# Shaping a nanobody interface against SdhE

The target is the FAD assembly factor SdhE from Rhodospirillales: MTDPTLSPRRRRLLFRAHHRGTKEADLMIGGFVARHIAGFSDAELDELEAVLEHQDVDLTDWLTGRQPVPSAHATPMLDRLLAECGLPGAGKPQ

The starting binder is a nanobody (VHH): DVQLQASGGGSVQAGGSLRLSCVASQNISDFFIVGWYRQVPGSQRERVALILGDLAGYAGSVEGRFTISRDNAKNSIYLQMNNLKPEDSAVYYCRAADYGDYWGQGTQVTVSS

The predicted pose of the binder on its target:
């Protein structure tokens, strides 16, 4: 899970992703970050940080399709999270 | 390390049904994301049906025709495909993910007119 060769920033972001406070958020968001964190560019880390600032209830609503993603919050990293971890059509019209 | 074995593909005429199965080499009860994807040559792999925890979701093109289920006691993920159309022809891949991300080898579904 935690790779000791990761930069301090990457380790911090991985920790934040794994410690969201519910099993569901830890597995979805933490799993996504764990799989990709070593390969993210600096720009992708900036975007990830912004995604992790959202509240778990918002992220979960977007991932399950209960709520659409507001245009103000749509970013390439959030789209990637939804594509990899969200239900079909999450964040988009069916 | 988890290995997934997909099966149940085959050839069927339009309007027919198939049931895909995916058996995991170990317990999948902890996998929050399980699902089925499909791919035709030259296209991106698309999400067909996923279960996130207890919630199932489907691509619009298959909704009402396909049903995903999981049986944690049998370490298995299923896709019941009814009223198949030629457009459903593809290689179908099962997936199970937690902190790792595991994929089956694929099973071919061919639907003829």
């Amino acid at each position: 899970m935690t790779d000791p060769t990761l930069s301090p920033r990457r380790r911090r972001l991985l920790f934040r992703a794994h410690h969201r406070g519910t099993k569901e958020a830890d597995l979805m968001i933490g799993g996504f970050v764990a799989r990709h964190i070593a390969g993210f560019s600096d720009a992708e880390l900036d975007e990830l940080e912004a995604v992790l600032e959202h509240q778990d209830v918002d992220l979960t609503d977007w991932l399950t399709g209960r709520q659409p993603v507001p245009s103000a919050h749509a970013t390439p990293m959030l789209d990637r999270l939804l594509a990899e971890c969200g239900l079909p059509g999450a964040g988009k019209p069916q | 390390d988890v290995q997934l074995q997909a099966s149940g593909g085959g050839s069927v005429q339009a309007g027919g049904s198939l049931r895909l199965s995916c058996v995991a080499s170990q317990n999948i009860s902890d996998f929050f994301i399980v699902g089925w994807y499909r791919q035709v040559p030259g296209s991106q792999r698309e999400r067909v049906a996923l279960i996130l925890g207890d919630l199932a979701g489907y691509a619009g093109s298959v909704e009402g025709r396909f049903t995903i289920s999981r049986d944690n006691a049998k370490n298995s993920i299923y896709l019941q495909m009814n009223n198949l159309k030629p457009e459903d022809s593809a290689v179908y891949y099962c997936r199970a993910a937690d902190y790792g991300d595991y994929w089956g080898q694929g099973t071919q579904v061919t639907v003829s007119s």

Numbering runs sequentially along each chain, without an antibody scheme. The site on the target combines a helical surface from H18 to R35, the helical pair L63 and T64, and a helix end, L82 to C85, leading into the loop G86 to G89.

At the start, the binder's CDR1 meets target E24, L27, M28 and C85. CDR2 covers target T64 and the loop, while CDR3 reaches target H18, R35 and E84. The binder's framework residue R47 hydrogen-bonds to the backbone of target L82, G86 and L87.

All structures and binding effects here are computed, and only experiments could confirm them. Each mutant is made from the best binder so far, called the parent, and compared with it.

## Mutant 1

We begin with G57->R/Y58->Q/Y99->W. Binder G57 and Y58 only graze the target loop, while Y99 rests against target M1, H18 and G31.

In our computational screen, these changes are predicted to weaken binding greatly. No reliable binding arrangement emerges, so contacts cannot explain the loss. The starting design remains the parent.

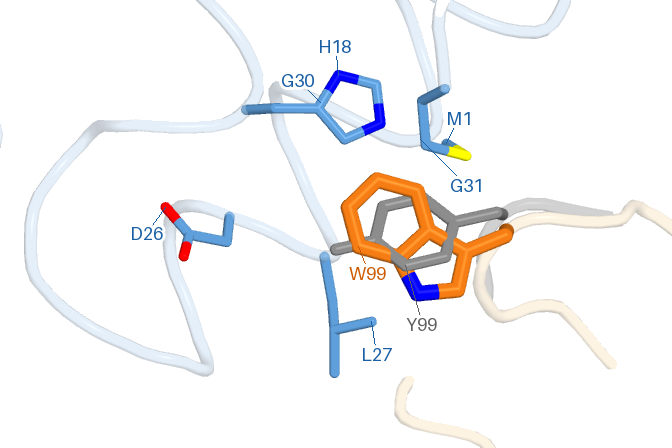
Y99->W near target M1, H18 and G31, with the old side chain gray, the new one orange and target residues blue. The close-ups each come from a single predicted structure, whose polar contacts are dashed; the text goes by what most predictions agree on, which may be fewer bonds.

## Mutant 2

In L50->I/D98->N/Y99->D, the old leucine touches target P88, the aspartate makes a backbone hydrogen bond to target R35, and the tyrosine lies against target M1, H18 and G31.

The verdict is improved predicted binding, and this becomes the parent. Binder I50 reaches both target L87 and P88, N98 keeps the backbone bond, and D99 hydrogen-bonds to target H18 while touching A34. Binder L52 loses target G86. A carboxylate is a plausible partner for histidine, though any of the three changes could contribute.

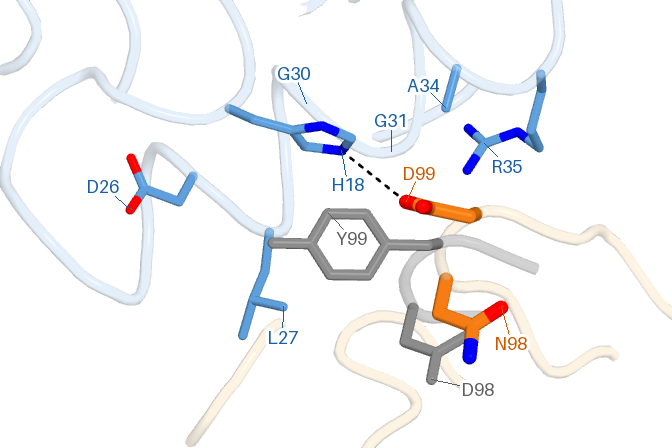
Y99->D and D98->N beside target H18, A34 and R35.

## Mutant 3

F32->M/L55->K replaces a ring lying against target E24, L27 and M28, and a leucine touching target T64 and L87.

Through these changes, predicted affinity rises, and both carry forward. Binder M32 keeps the ring's partners, while K55 retains only target T64. Binder L52 gains target L63, and D99 loses its bond to target H18. Flexible methionine may fit this surface more easily, but its effect cannot be separated from the lysine's.

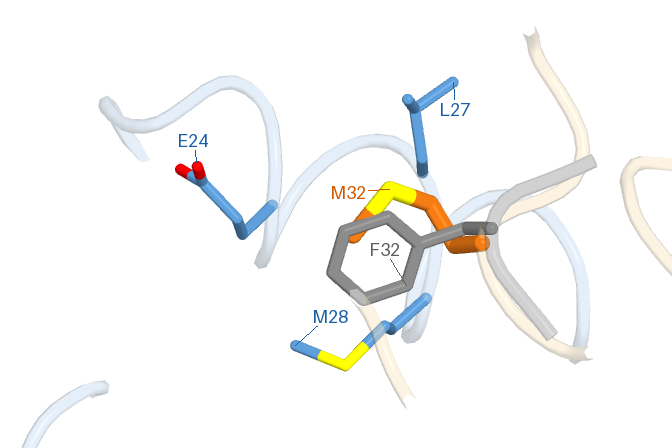
F32->M beside target E24, L27 and M28.

## Mutant 4

Next is I33->P/L52->W/A56->T. Binder I33 touches target C85, L52 sits among target M28, L63 and L87, and A56 skims target L87.

The screen predicts much weaker binding, so the parent stays. The mutant has no dependable placement on the target. Tryptophan may be too large for the hydrophobic patch that leucine occupies, although the other changes could also matter.

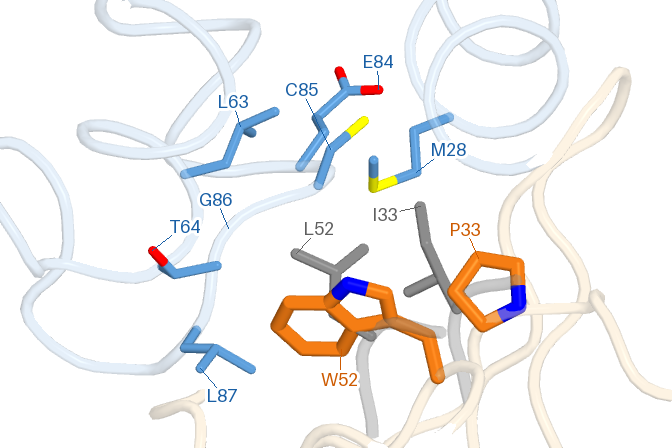
L52->W and I33->P overlaid on the parent's pose, near target M28, L63, C85 and L87.

## Mutant 5

I50->L/L52->F/D101->N alters the isoleucine on target L87 and P88, the leucine in the hydrophobic patch, and an aspartate lying against target R35, near the like-charged E84.

The computed verdict is sharply reduced binding, and the changes are dropped. With no trustworthy complex, the cause is unclear. Even substitutions that look conservative can be costly together.

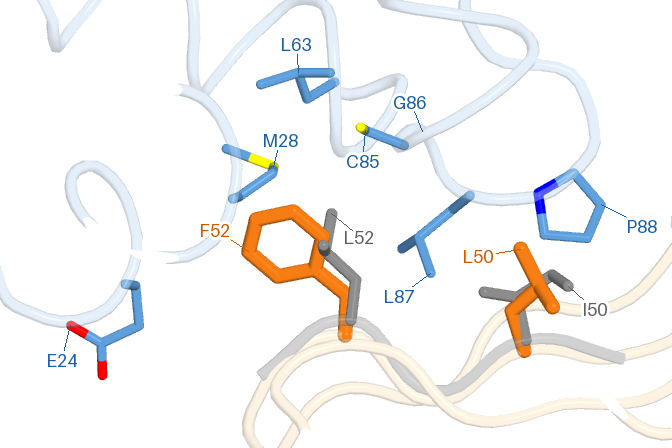
L52->F and I50->L with target M28, L63, L87 and P88.

## Mutant 6

I28->L/I33->P lies within CDR1. Binder I28 has no persistent target contact, and I33 rests on target C85.

With the binder modified this way, predicted affinity rises greatly, giving a new parent. Binder L28 still lacks a steady contact, and P33 still touches target C85. The gains appear elsewhere: binder S29 makes a backbone hydrogen bond to target K23, and D30 forms a salt bridge with the same lysine. Binder D99 regains its bond to target H18 and leaves M1.

Proline restricts the backbone and may, with the new leucine, shape CDR1 to meet that lysine. Its presence here also suggests that mutant 4 suffered from its other changes.

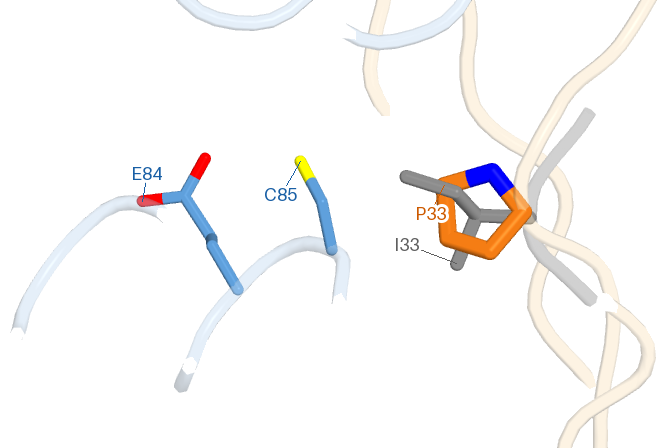
I33->P beside target E84 and C85.

## Mutant 7

N98->D/D99->Y restores two starting residues. Binder N98 has the backbone bond to target R35, and D99 bonds to target H18 and touches A34.

This reversal is predicted to weaken binding greatly and is not kept. Binder D98 preserves the backbone bond, and Y99 spreads over target M1, H18, G30, G31 and A34 without the hydrogen bond. Binder S29 loses its bond to target K23, although D30 gains packing there. Specific polar pairing seems to be worth more here than broad coverage.

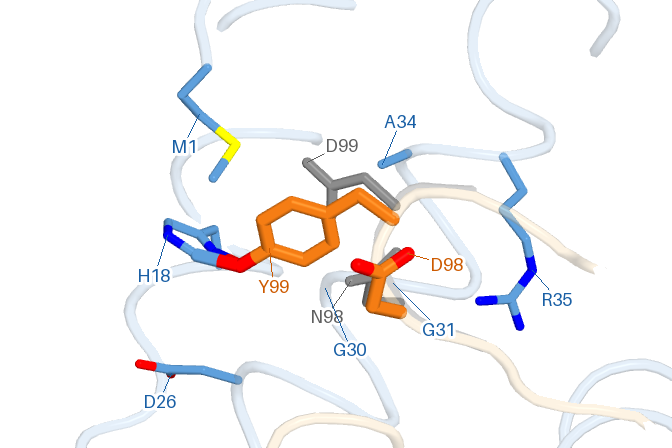
D99->Y and N98->D near target H18, G31, A34 and R35.

## Mutant 8

A97->Y/D99->S enlarges an alanine that brushes target R35 and shortens the aspartate bonded to target H18.

The verdict is a large fall in predicted binding, so the parent stands. Binder Y97 packs against target C85 and hydrogen-bonds to its backbone, but S99 only skims the surface. Target K23 gains contact with binder F31 yet loses both polar links, and binder M32 leaves target E24. The new contacts apparently cannot repay these losses.

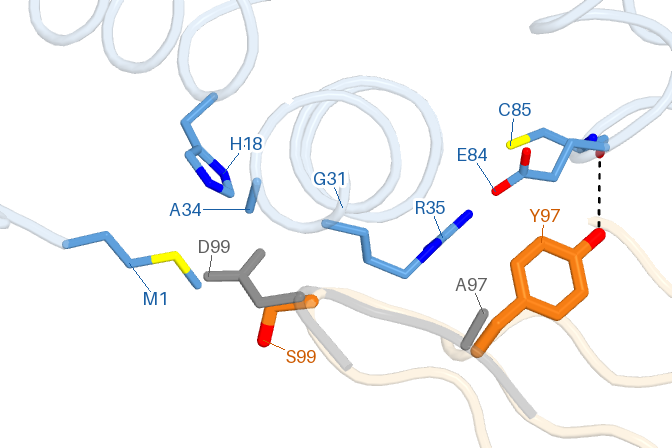
D99->S and A97->Y with target H18, R35 and C85.

## Mutant 9

In M32->R/Y58->V/N98->I, the methionine lies against target E24 and M28, the tyrosine grazes target P88, and the asparagine has the backbone bond to target R35.

Through these changes, modelled affinity falls steeply, and none is kept. No clear docking is found. Arginine might pair with target E24, but its charge may sit poorly against the neighbouring methionine.

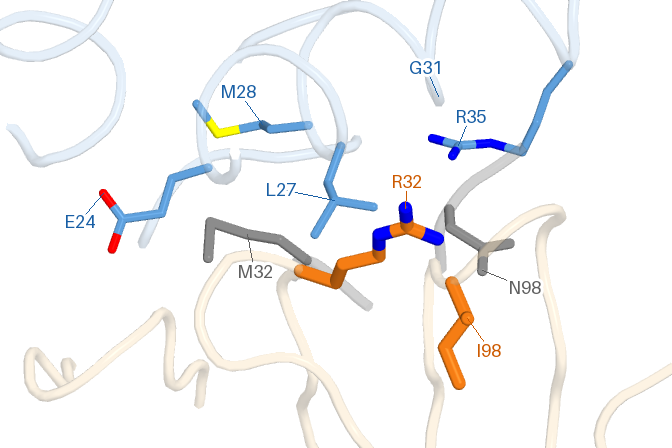
M32->R and N98->I overlaid on the parent's pose, near target E24, M28 and R35.

## Mutant 10

I50->L/D101->N repeats part of mutant 5, leaving binder L52 alone. The old residues touch target L87 and P88, and target R35, respectively.

The screen predicts far weaker binding, and the parent is retained. Binder L50 loses target L87, and N101 hardly reaches target R35. Both polar links to target K23 disappear, as does the contact of binder P33 with target C85, while binder F31 and K55 pick up target E24 and T64, respectively. The aspartate's attraction to the arginine may outweigh its repulsion from target E84, though the leucine could equally be responsible.

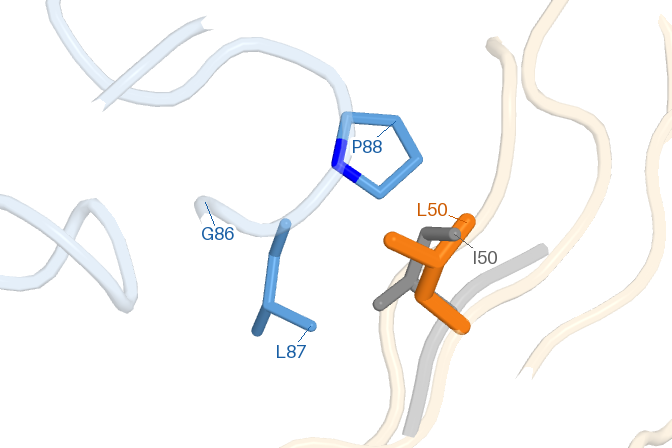
I50->L beside target G86, L87 and P88.

## Mutant 11

I50->V/G100->K trims the isoleucine on target L87 and P88 and replaces a glycine that scarcely meets target R35.

The verdict is essentially unchanged predicted binding, so the parent stays. Binder V50 keeps both loop contacts, and K100 remains marginal. Valine and isoleucine both branch at the beta carbon, a shape that may suit this loop better than leucine's.

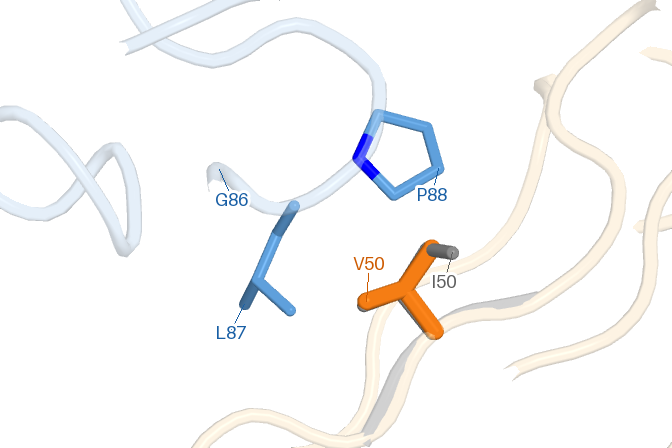
I50->V beside target G86, L87 and P88.

## Mutant 12

L52->S/Y58->S/A97->I replaces the leucine among target M28, L63 and L87, plus two residues in light contact with target P88 and R35.

So modified, the binder loses much of its expected affinity, and the mutant is set aside. Its placement is uncertain, but small, polar serine would probably leave the hydrophobic patch uncovered.

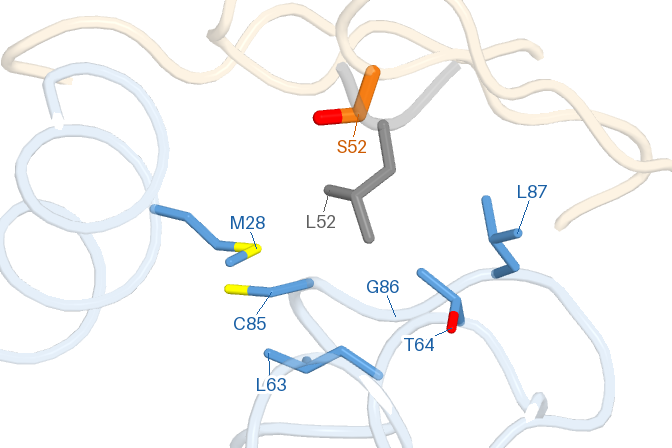
L52->S overlaid on the parent's pose, near target M28, L63 and L87.

## Mutant 13

P33->L/L52->R exchanges the proline on target C85 and the leucine in the hydrophobic patch.

This pair is predicted to weaken binding severely and is discarded. No convincing complex forms in the model. A charge among nonpolar side chains, a looser CDR1, or both could be responsible.

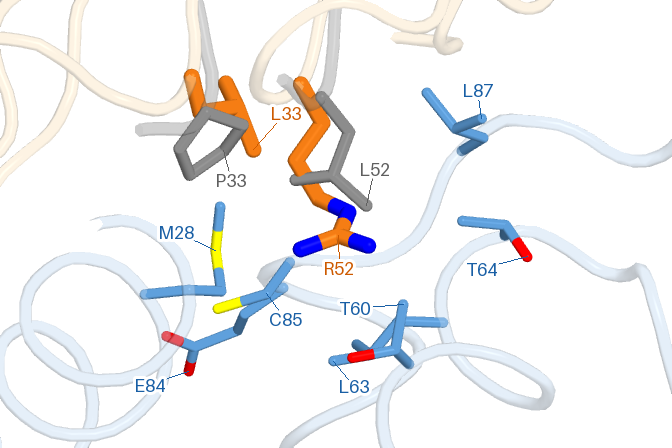
L52->R and P33->L with target M28, L63, C85 and L87.

## Mutant 14

L52->D/N98->L/D101->N alters the same leucine and two CDR3 residues that contact target R35.

The computed verdict is greatly reduced binding, leaving the parent in place. There are no reliable contacts to inspect, although burying a carboxylate in the hydrophobic patch would likely be costly.

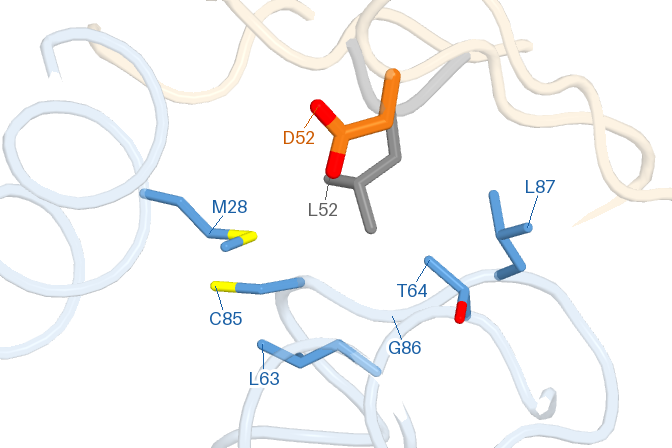
L52->D overlaid on the parent's pose, near target M28, L63 and L87.

## Mutant 15

P33->L/D101->N replaces the proline touching target C85 and the aspartate against target R35.

Through this pair, predicted affinity drops sharply, and neither change is kept. The binding arrangement is unresolved even with binder L52 intact, suggesting that at least one of the replaced residues matters in its own right.

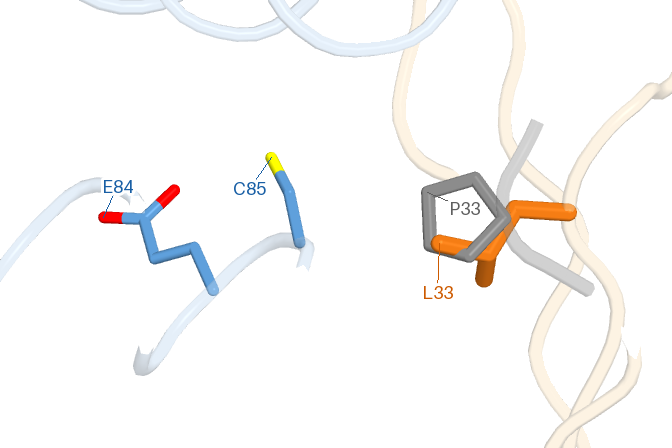
P33->L beside target E84 and C85.

## Mutant 16

I50->M/D101->A puts an unbranched chain where isoleucine meets target L87 and P88, and removes the carboxylate beside target R35.

The screen predicts a large loss of binding, so the parent continues. The mutant finds no settled position. Lost branching and lost charge both fit the earlier results, but they cannot be told apart here.

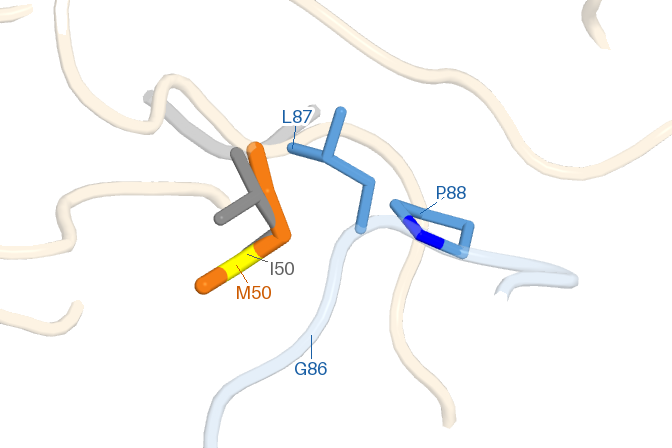
I50->M beside target G86, L87 and P88.

## Mutant 17

In S29->I/G53->S/D99->S, the old serine has a backbone bond to target K23, the glycine brushes target E24, and the aspartate bonds to target H18.

The verdict is much poorer predicted binding, and the parent is unchanged. Binder S53 now rests against target E24, but I29 and S99 make only glancing contacts. As in mutants 7 and 8, bonds to target H18 and K23 vanish together, which probably contributes to the loss.

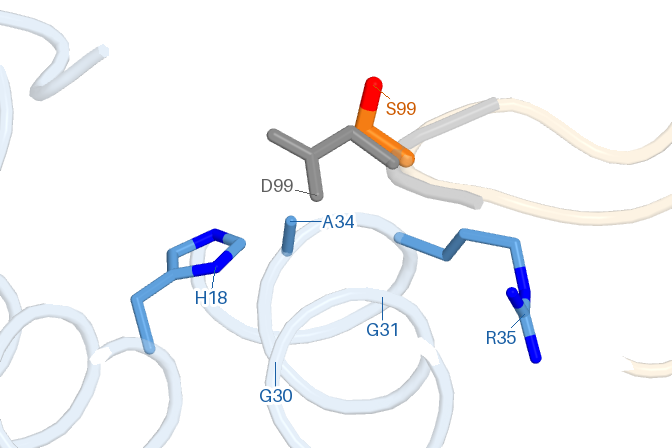
D99->S near target H18, G31, A34 and R35.

## Mutant 18

D30->M/L52->V/G53->L replaces the salt-bridge partner of target K23, the leucine in the hydrophobic patch, and the glycine near target E24.

With these changes, computed affinity falls far below the parent's, and they are dropped. No credible complex is available to show why. Lost charge pairing, shorter reach and crowding are all possible.

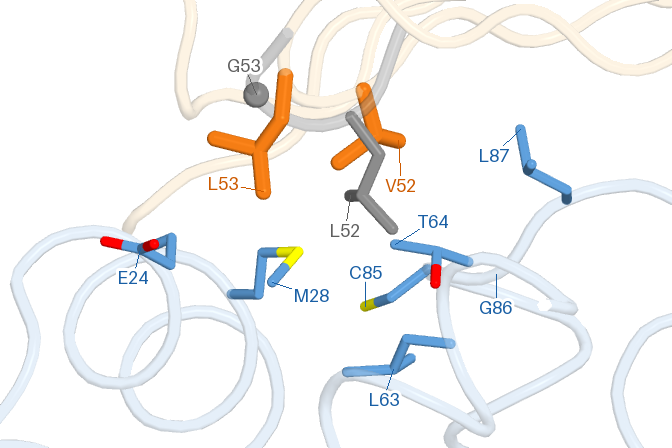
L52->V and G53->L with target E24, M28, L63 and L87.

## What SdhE wants from a binder

The best design is mutant 6, which carries I28->L/F32->M/I33->P/L50->I/L55->K/D98->N/Y99->D relative to the start. It is predicted to bind far better, with a confidently modelled interface.

Its sequence is: DVQLQASGGGSVQAGGSLRLSCVASQNLSDFMPVGWYRQVPGSQRERVAIILGDKAGYAGSVEGRFTISRDNAKNSIYLQMNNLKPEDSAVYYCRAANDGDYWGQGTQVTVSS

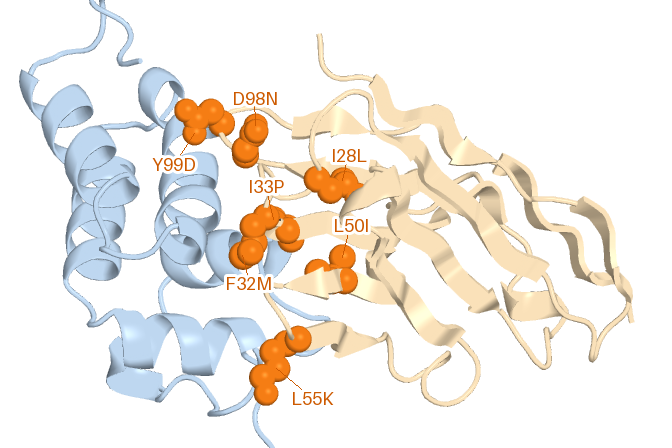
The final complex, with the target pale blue, the binder pale orange and side chains that differ from the start as orange spheres.

The predictions favor medium-sized nonpolar side chains at the centre: binder L52 against target M28, L63 and L87, a beta-branched residue at binder position 50 against target L87 and P88, and binder M32 against target E24 and M28. Binder P33 touches target C85 and may help shape CDR1.

Around this centre, they favor polar partners: binder S29 and D30 for target K23, binder D99 for target H18, and binder N98 and D101 for target R35. Binder R47 and R95 hydrogen-bond to the target backbone between L82 and L87, though neither is tested by a change.

The predictions argue against replacing binder L52, removing the acids at binder positions 99 and 101, or trading the polar links for extra packing. Every mutant combines several changes, so these preferences for individual positions remain inferences.